The target is the Hpt domain-containing protein from Isoptericola.

Target sequence: MTGLDPLAAVARAWQDLIDGLEGDAPAVDRFATIWLELLPRRLTSCRRALARGDGELARVRLLSLHSSAVMLGLEDLARSTARCQAALDEDDPGLETARALARDVMVDAQEAAALVSAALGQGRWSKR

Starting minibinder sequence: MILLEEEKEKTAYIYVPVPKKGAKIDSENPDNYIYVPVPLPKLDDPSELIKLMREVYEEWRKRQ

Computed backbone of the complex, before any changes:
């Protein structure tokens, strides 16, 4: 179930994006490329916000990560960010739970970056 | 360039690539696109997120 065909999930989501942008596949490549460029800063900002108890900023960064993961078909990252979001919605011990769940977000983000890089490489580096 | 919008405000964004007027649409050159920052609503539905992206894409293509 989980992870057995994650590249297929990415491919399906990206086709939905292409269709949504009037068939502009290069624009989807740009979207994914920008996502990769932003990822380290979004992760660092999220981690730091959680560490210092800034739940409002953490919610903002988690929303950025979660929604873009959904759009790109990155199912594990979408799930781990959603769990972290849900933890922050709880009054007590929501922040502490979210900090613990952020470890899963960091792991899933590394795998997600590899998936996106691979997907971009298939489209752009088929021949050298 | 893109990072300034996100860092200035505590707002969640996506960045919608829109081809520049007169540029080759299928170019792999990033300079052929503008990147429109779009505040994210709290949505979990992929089709609604794609609809949002499409609306921005169409609007900004028209404006050029």
């Amino acid at each position: 179930m989980t992870g057995l065909d994650p590249l297929a999930a990415v491919a399906r989501a990206w086709q939905d994006l292409i269709d949504g942008l009037e068939g502009d596949a290069p624009a989807v490549d740009r979207f994914a490329t920008i996502w990769l460029e932003l990822l380290p800063r979004r992760l660092t900002s999220c981690r730091r916000a959680l560490a210092r108890g800034d739940g409002e900023l953490a919610r903002v960064r988690l929303l950025s990560l979660h929604s873009s993961a959904v759009m790109l078909g990155l199912e594990d990252l979408a799930r781990s960010t959603a769990r972290c979001q849900a933890a922050l919605d709880e009054d007590d011990p929501g922040l502490e739970t979210a900090r613990a769940l952020a470890r899963d977000v960091m792991v899933d983000a590394q795998e997600a970056a590899a998936l996106v890089s691979a997907a971009l490489g298939q489209g752009r580096w088929s021949k050298r | 360039m893109i990072l300034l919008e996100e860092e200035k405000e505590k707002t969640a964004y996506i960045y919608v690539p829109v081809p520049k007027k007169g540029a080759k649409i299928d170019s792999e050159n990033p300079d052929n696109y503008i990147y429109v920052p779009v505040p994210l609503p709290k949505l979990d539905d992929p089709s609604e997120l794609i609809k949002l992206m499409r609306e921005v894409y169409e609007e900004w293509r028209k404006r050029q």

All structures and outcomes described here were computed, and none has been confirmed by experiment.

The first variant, Ile14Leu in the binder's first strand, was expected to leave binding about the same. Leucine lay against the target's Phe31 and Met71 just as isoleucine had, suggesting that this hydrophobic patch accepts either shape. The starting design remained the baseline.

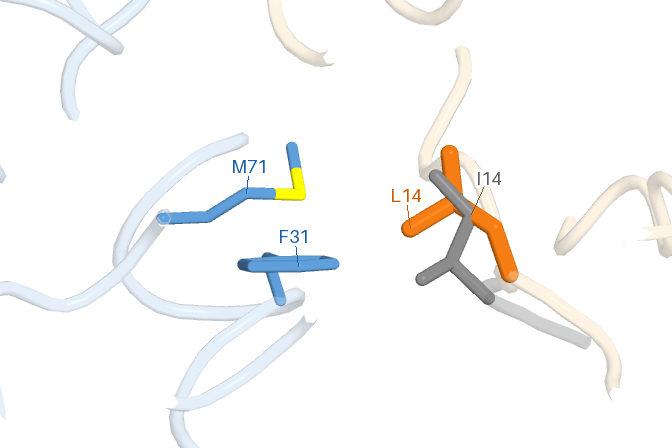
Ile14Leu beside target Phe31 and Met71, with the old side chain gray, the new one orange and target residues blue. In every panel, a dashed line is a polar contact in that particular model; a bond that most other predictions lack is treated as absent in the text.

Ala12Glu, just before that strand, was expected to hurt. Alanine had nestled against target Val60, Leu63 and Ser64. Glutamate formed salt bridges with target Arg42 and Arg61 but left Leu63, while binder Leu49 and Met53 lost contact with target Val70 and Met71, respectively. The disturbed packing may have outweighed the new charge pairs, and alanine stayed.

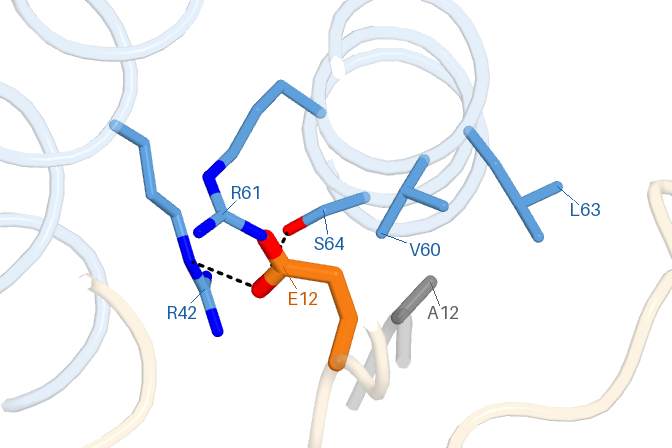
Ala12Glu among target Arg42, Val60, Arg61, Leu63 and Ser64.

In the binder's helix, Pro46Arg was expected to help. Proline had rested only on target Val70. Arginine kept that contact, reached Ala13 and Met71, and formed a salt bridge with Asp16. Its long hydrocarbon stem and positive tip probably suited a hydrophobic patch bordered by an acid. This variant became the baseline.

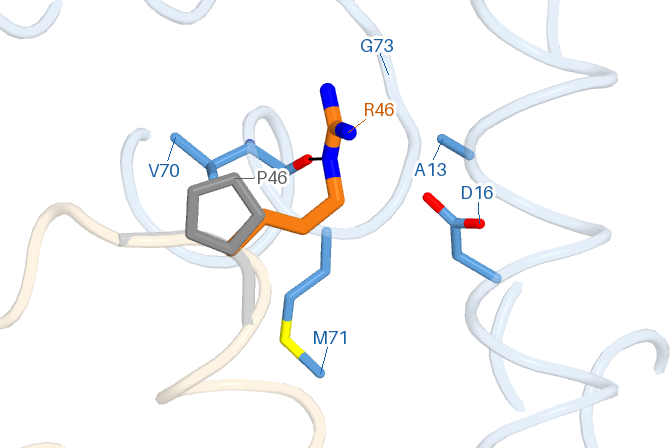
Pro46Arg with target Ala13, Asp16, Val70 and Met71.

Little change was expected from Glu6Gln, in the binder's opening loop. Glutamate had made a salt bridge with target Arg42 and a backbone hydrogen bond with Arg61, whereas glutamine found no lasting partner. Those interactions seemed dispensable, but with no gain, the baseline stood.

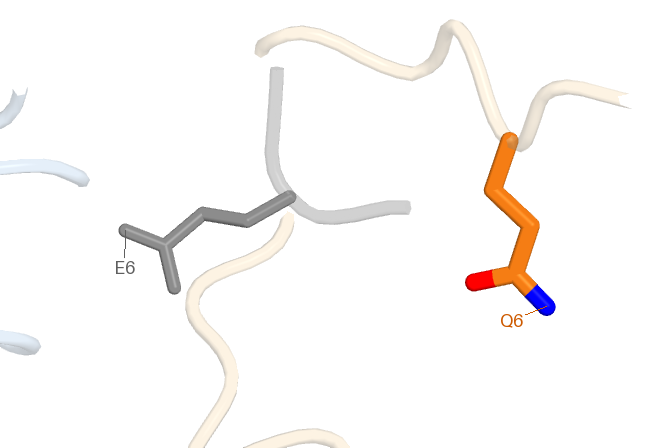
Glu6Gln, with the old binder laid onto the new pose.

Tyr33Asn, in the second strand, was expected to hurt and was discarded. The aromatic ring had spanned target Pro26, Ala27 and Arg30, while the shorter, polar asparagine reached only Arg30. The loss of broad surface coverage was the likely cause.

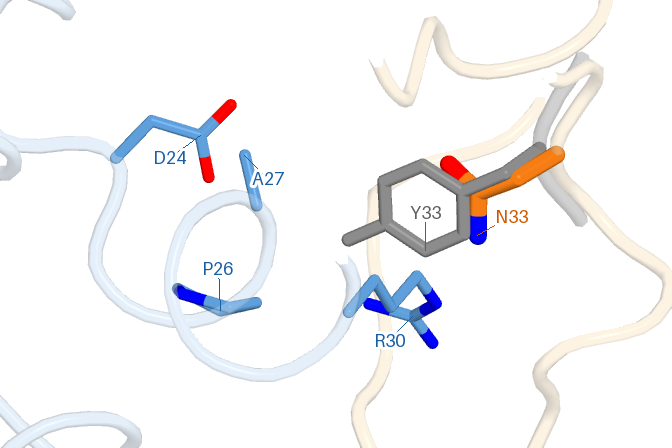
Tyr33Asn near target Asp24, Pro26, Ala27 and Arg30.

In the loop between the strands, Ser27Gly was expected neither to help nor to hurt. Serine had only grazed target Pro26, and glycine made a backbone hydrogen bond with target Arg30. A new bond did not guarantee an improvement, and serine was retained.

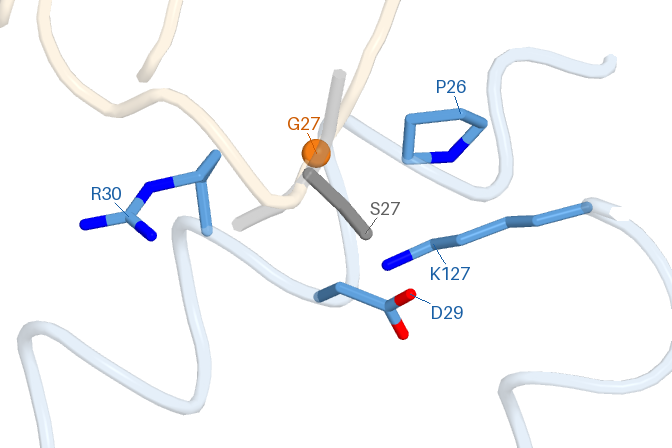
Ser27Gly with target Pro26, Asp29, Arg30 and Lys127.

Ile2Ala, near the binder's amino terminus, made no appreciable difference to expected binding and was set aside. Neither residue engaged the target consistently, so trimming the side chain presumably removed little of value.

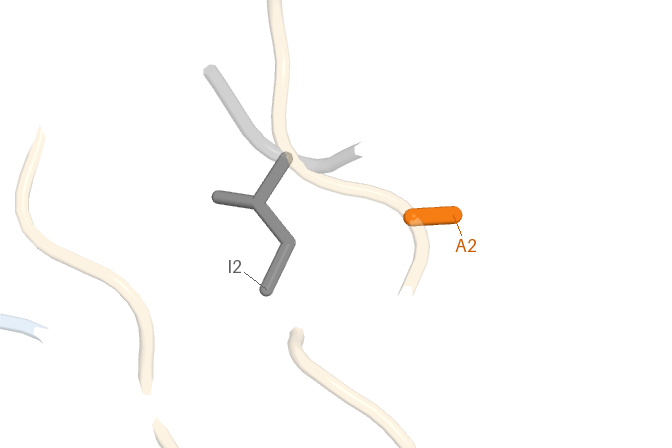
Ile2Ala, with the old binder superimposed on the new pose.

The mutation Leu40Tyr, in the loop leading to the helix, was expected to hurt. Leucine had fitted against target Leu63 and Ser67, and tyrosine added Ser64 and Ser68. However, binder Ala12 lost target Val60, and binder Ile14 lost target Met71. The bulkier ring may have displaced nearby packing, so leucine stayed.

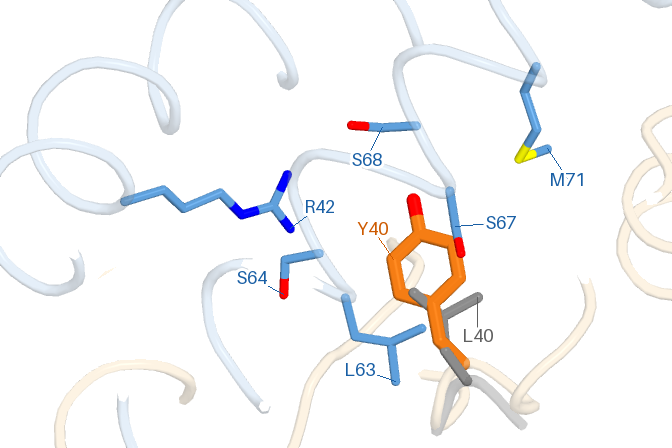
Leu40Tyr amid target Leu63, Ser64, Ser67, Ser68 and Met71.

Further along that loop, Lys42Arg was expected to be neutral. Lysine had skimmed target Leu63 and Asp89, and arginine settled more closely on Leu63. Keeping the charge while adding a little packing apparently mattered little, and the baseline held.

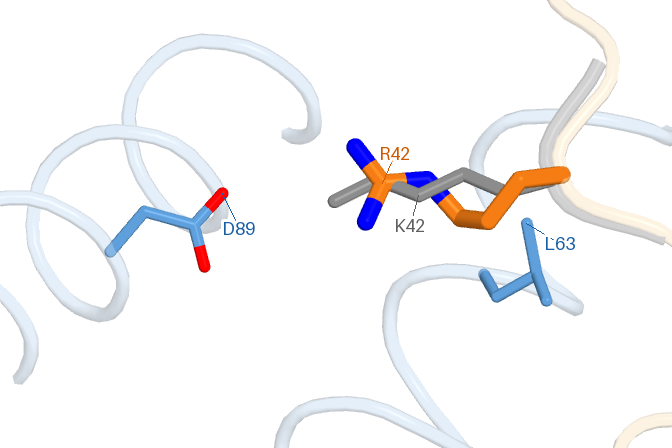
Lys42Arg beside target Leu63 and Asp89.

With Glu9Asp, in the opening loop, expected binding hardly moved. The shorter acid gave up a marginal contact with target Arg61 that had probably contributed little. The mutation was not kept.

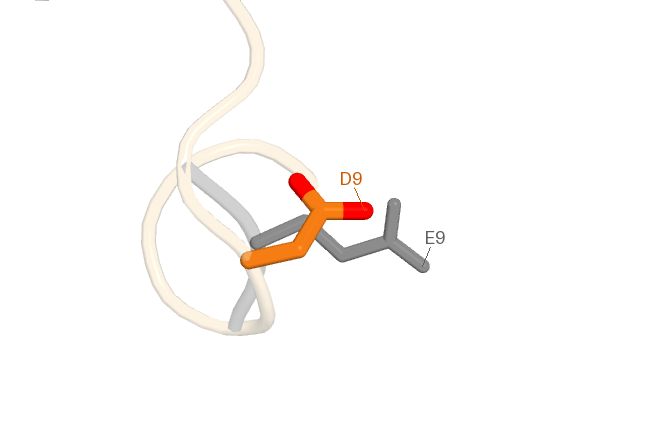
Glu9Asp in close-up.

Arg46Phe, in the helix, was expected to hurt severely. Arginine had combined packing on target Ala13, Val70 and Met71 with the salt bridge to Asp16, which a rigid, uncharged ring cannot form. That may have contributed, but the variant could not be placed reliably on the target, leaving its contacts unknown. Arginine remained.

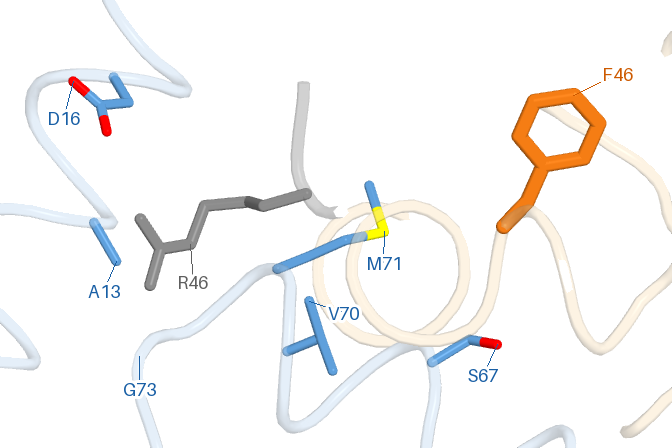
Arg46Phe laid onto the earlier design's pose, near target Ala13, Asp16, Val70 and Met71.

Back between the strands, no real effect was expected from Ser27Asp. Serine had brushed target Pro26, and aspartate only brushed Pro26 and Asp24. Together with the glycine variant, this suggested a tolerant position at the rim. The baseline was unchanged.

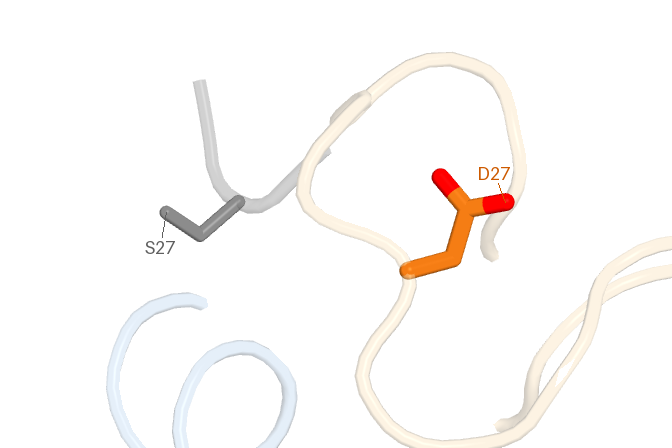
Ser27Asp, with the old binder overlaid on the new pose.

Thr11Val, in the opening loop, left expected binding much as it was. Both residues made only glancing contact with target Val60 and Arg61, so exchanging a hydroxyl for a methyl probably buried little extra surface. Threonine stayed.

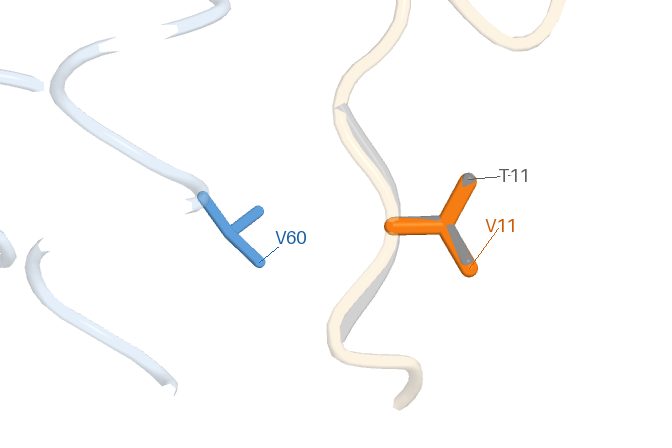
Thr11Val next to target Val60.

In the first strand, Pro17Lys was expected to hurt greatly and was rejected. Proline had sat against target Ala27, Arg30 and Phe31. A long, positive side chain might fit poorly between that arginine and phenylalanine, though no dependable arrangement of the complex emerged to support this explanation.

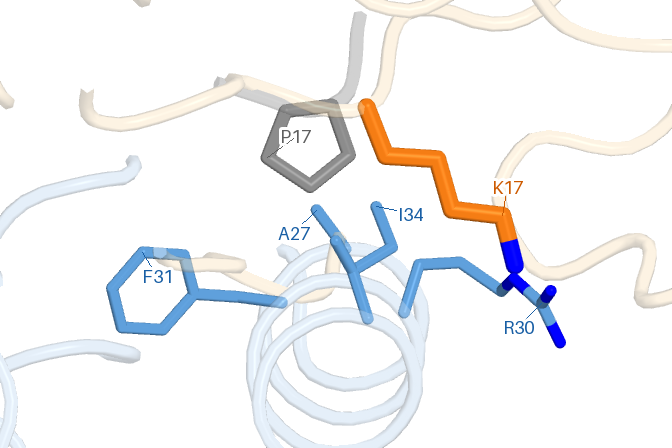
Pro17Lys laid onto the earlier design's pose, with target Ala27, Arg30, Phe31 and Ile34.

The charge reversal Glu7Arg, in the opening loop, was expected to have little effect. The salt bridge to target Arg41 disappeared, and arginine gained no stable contact. As at binder position 6, a charge pair in this loop appeared expendable. The baseline stood.

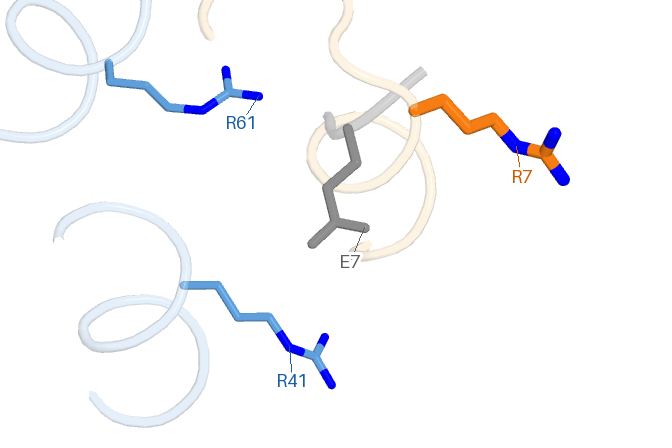
Glu7Arg near target Arg41 and Arg61.

Glu58Ala, in the helix, was expected to bind about as well as the baseline and was not adopted. Glutamate had sat near the similarly charged target Glu22, which alanine scarcely reached. Any repulsion relieved was probably weak, perhaps because water would screen it.

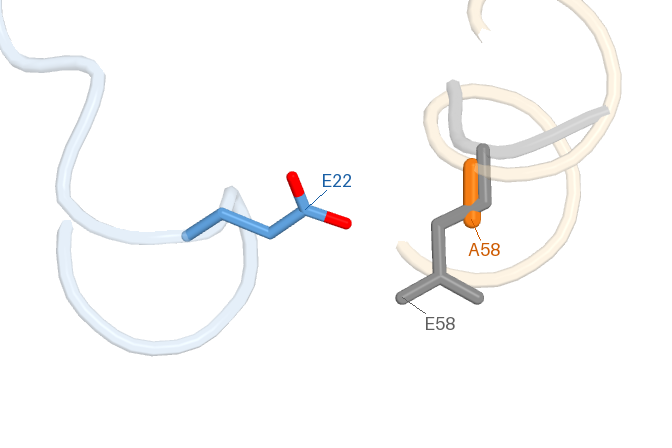
Glu58Ala beside target Glu22.

Neither help nor harm was expected from Glu28Lys, between the strands. A faint contact with target Arg30 gave way to packing against target Lys127. This looked like an even trade at the periphery, and glutamate was retained.

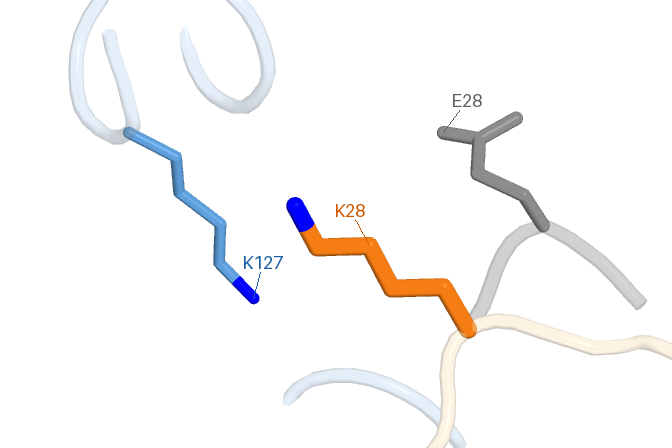
Glu28Lys near target Lys127, with the old binder laid onto the new pose.

Asp26Gly, in the same loop, was expected to help. Aspartate had lacked a steady partner, whereas glycine made a backbone hydrogen bond with target Asp24. Elsewhere, binder Tyr57 gained contact with target Glu22, and binder Leu3 lost target Arg41. Removing a negative charge and freeing the backbone may have let the loop approach the acidic Asp24. The mutation was kept.

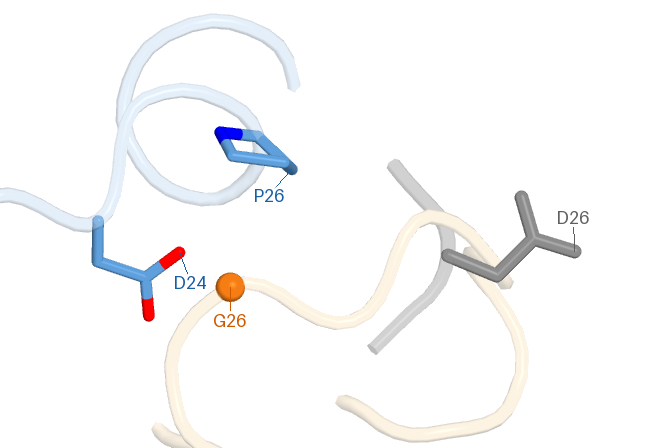
Asp26Gly near target Asp24 and Pro26, with the old binder laid onto the new pose.

The best design overall carried Pro46Arg and Asp26Gly. It had a confidently modelled interface and was predicted to bind better than the starting design.

Final sequence: MILLEEEKEKTAYIYVPVPKKGAKIGSENPDNYIYVPVPLPKLDDRSELIKLMREVYEEWRKRQ

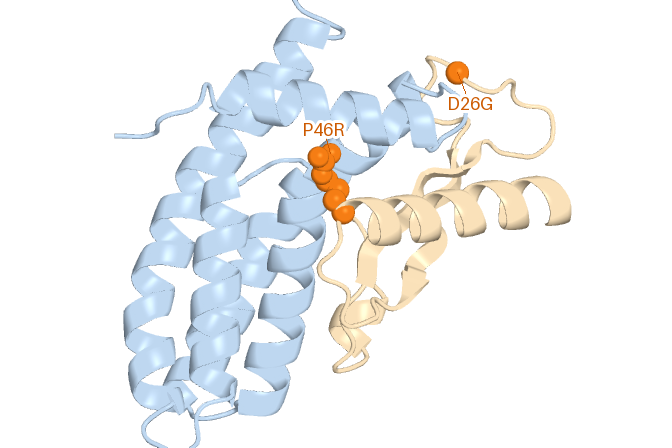
The final complex, with the target pale blue, the binder pale orange and the Pro46Arg and Asp26Gly sites as orange spheres.

Against this target, the predictions favored a closely fitted hydrophobic center. Binder Ile14 and Met53 covered target Phe31 and Met71, with leucine serving about equally at position 14, while binder Leu49 lay on target Ser67, Val70 and Met71. Around that center, the binder did best with small Ala12, compact Pro17, aromatic Tyr33 and aliphatic Leu40. The predicted gains came from Arg46, which could both pack and pair with target Asp16, and Gly26, with its backbone bond to target Asp24.

The predictions argued against larger, charged residues at binder positions 12 and 17, a short polar one at 33, and aromatic rings at 40 and 46, with the heaviest penalties at 17 and 46. Most mutations of peripheral charges or loosely engaged loop residues made little difference, and added contacts did not pay off when central packing was lost with them.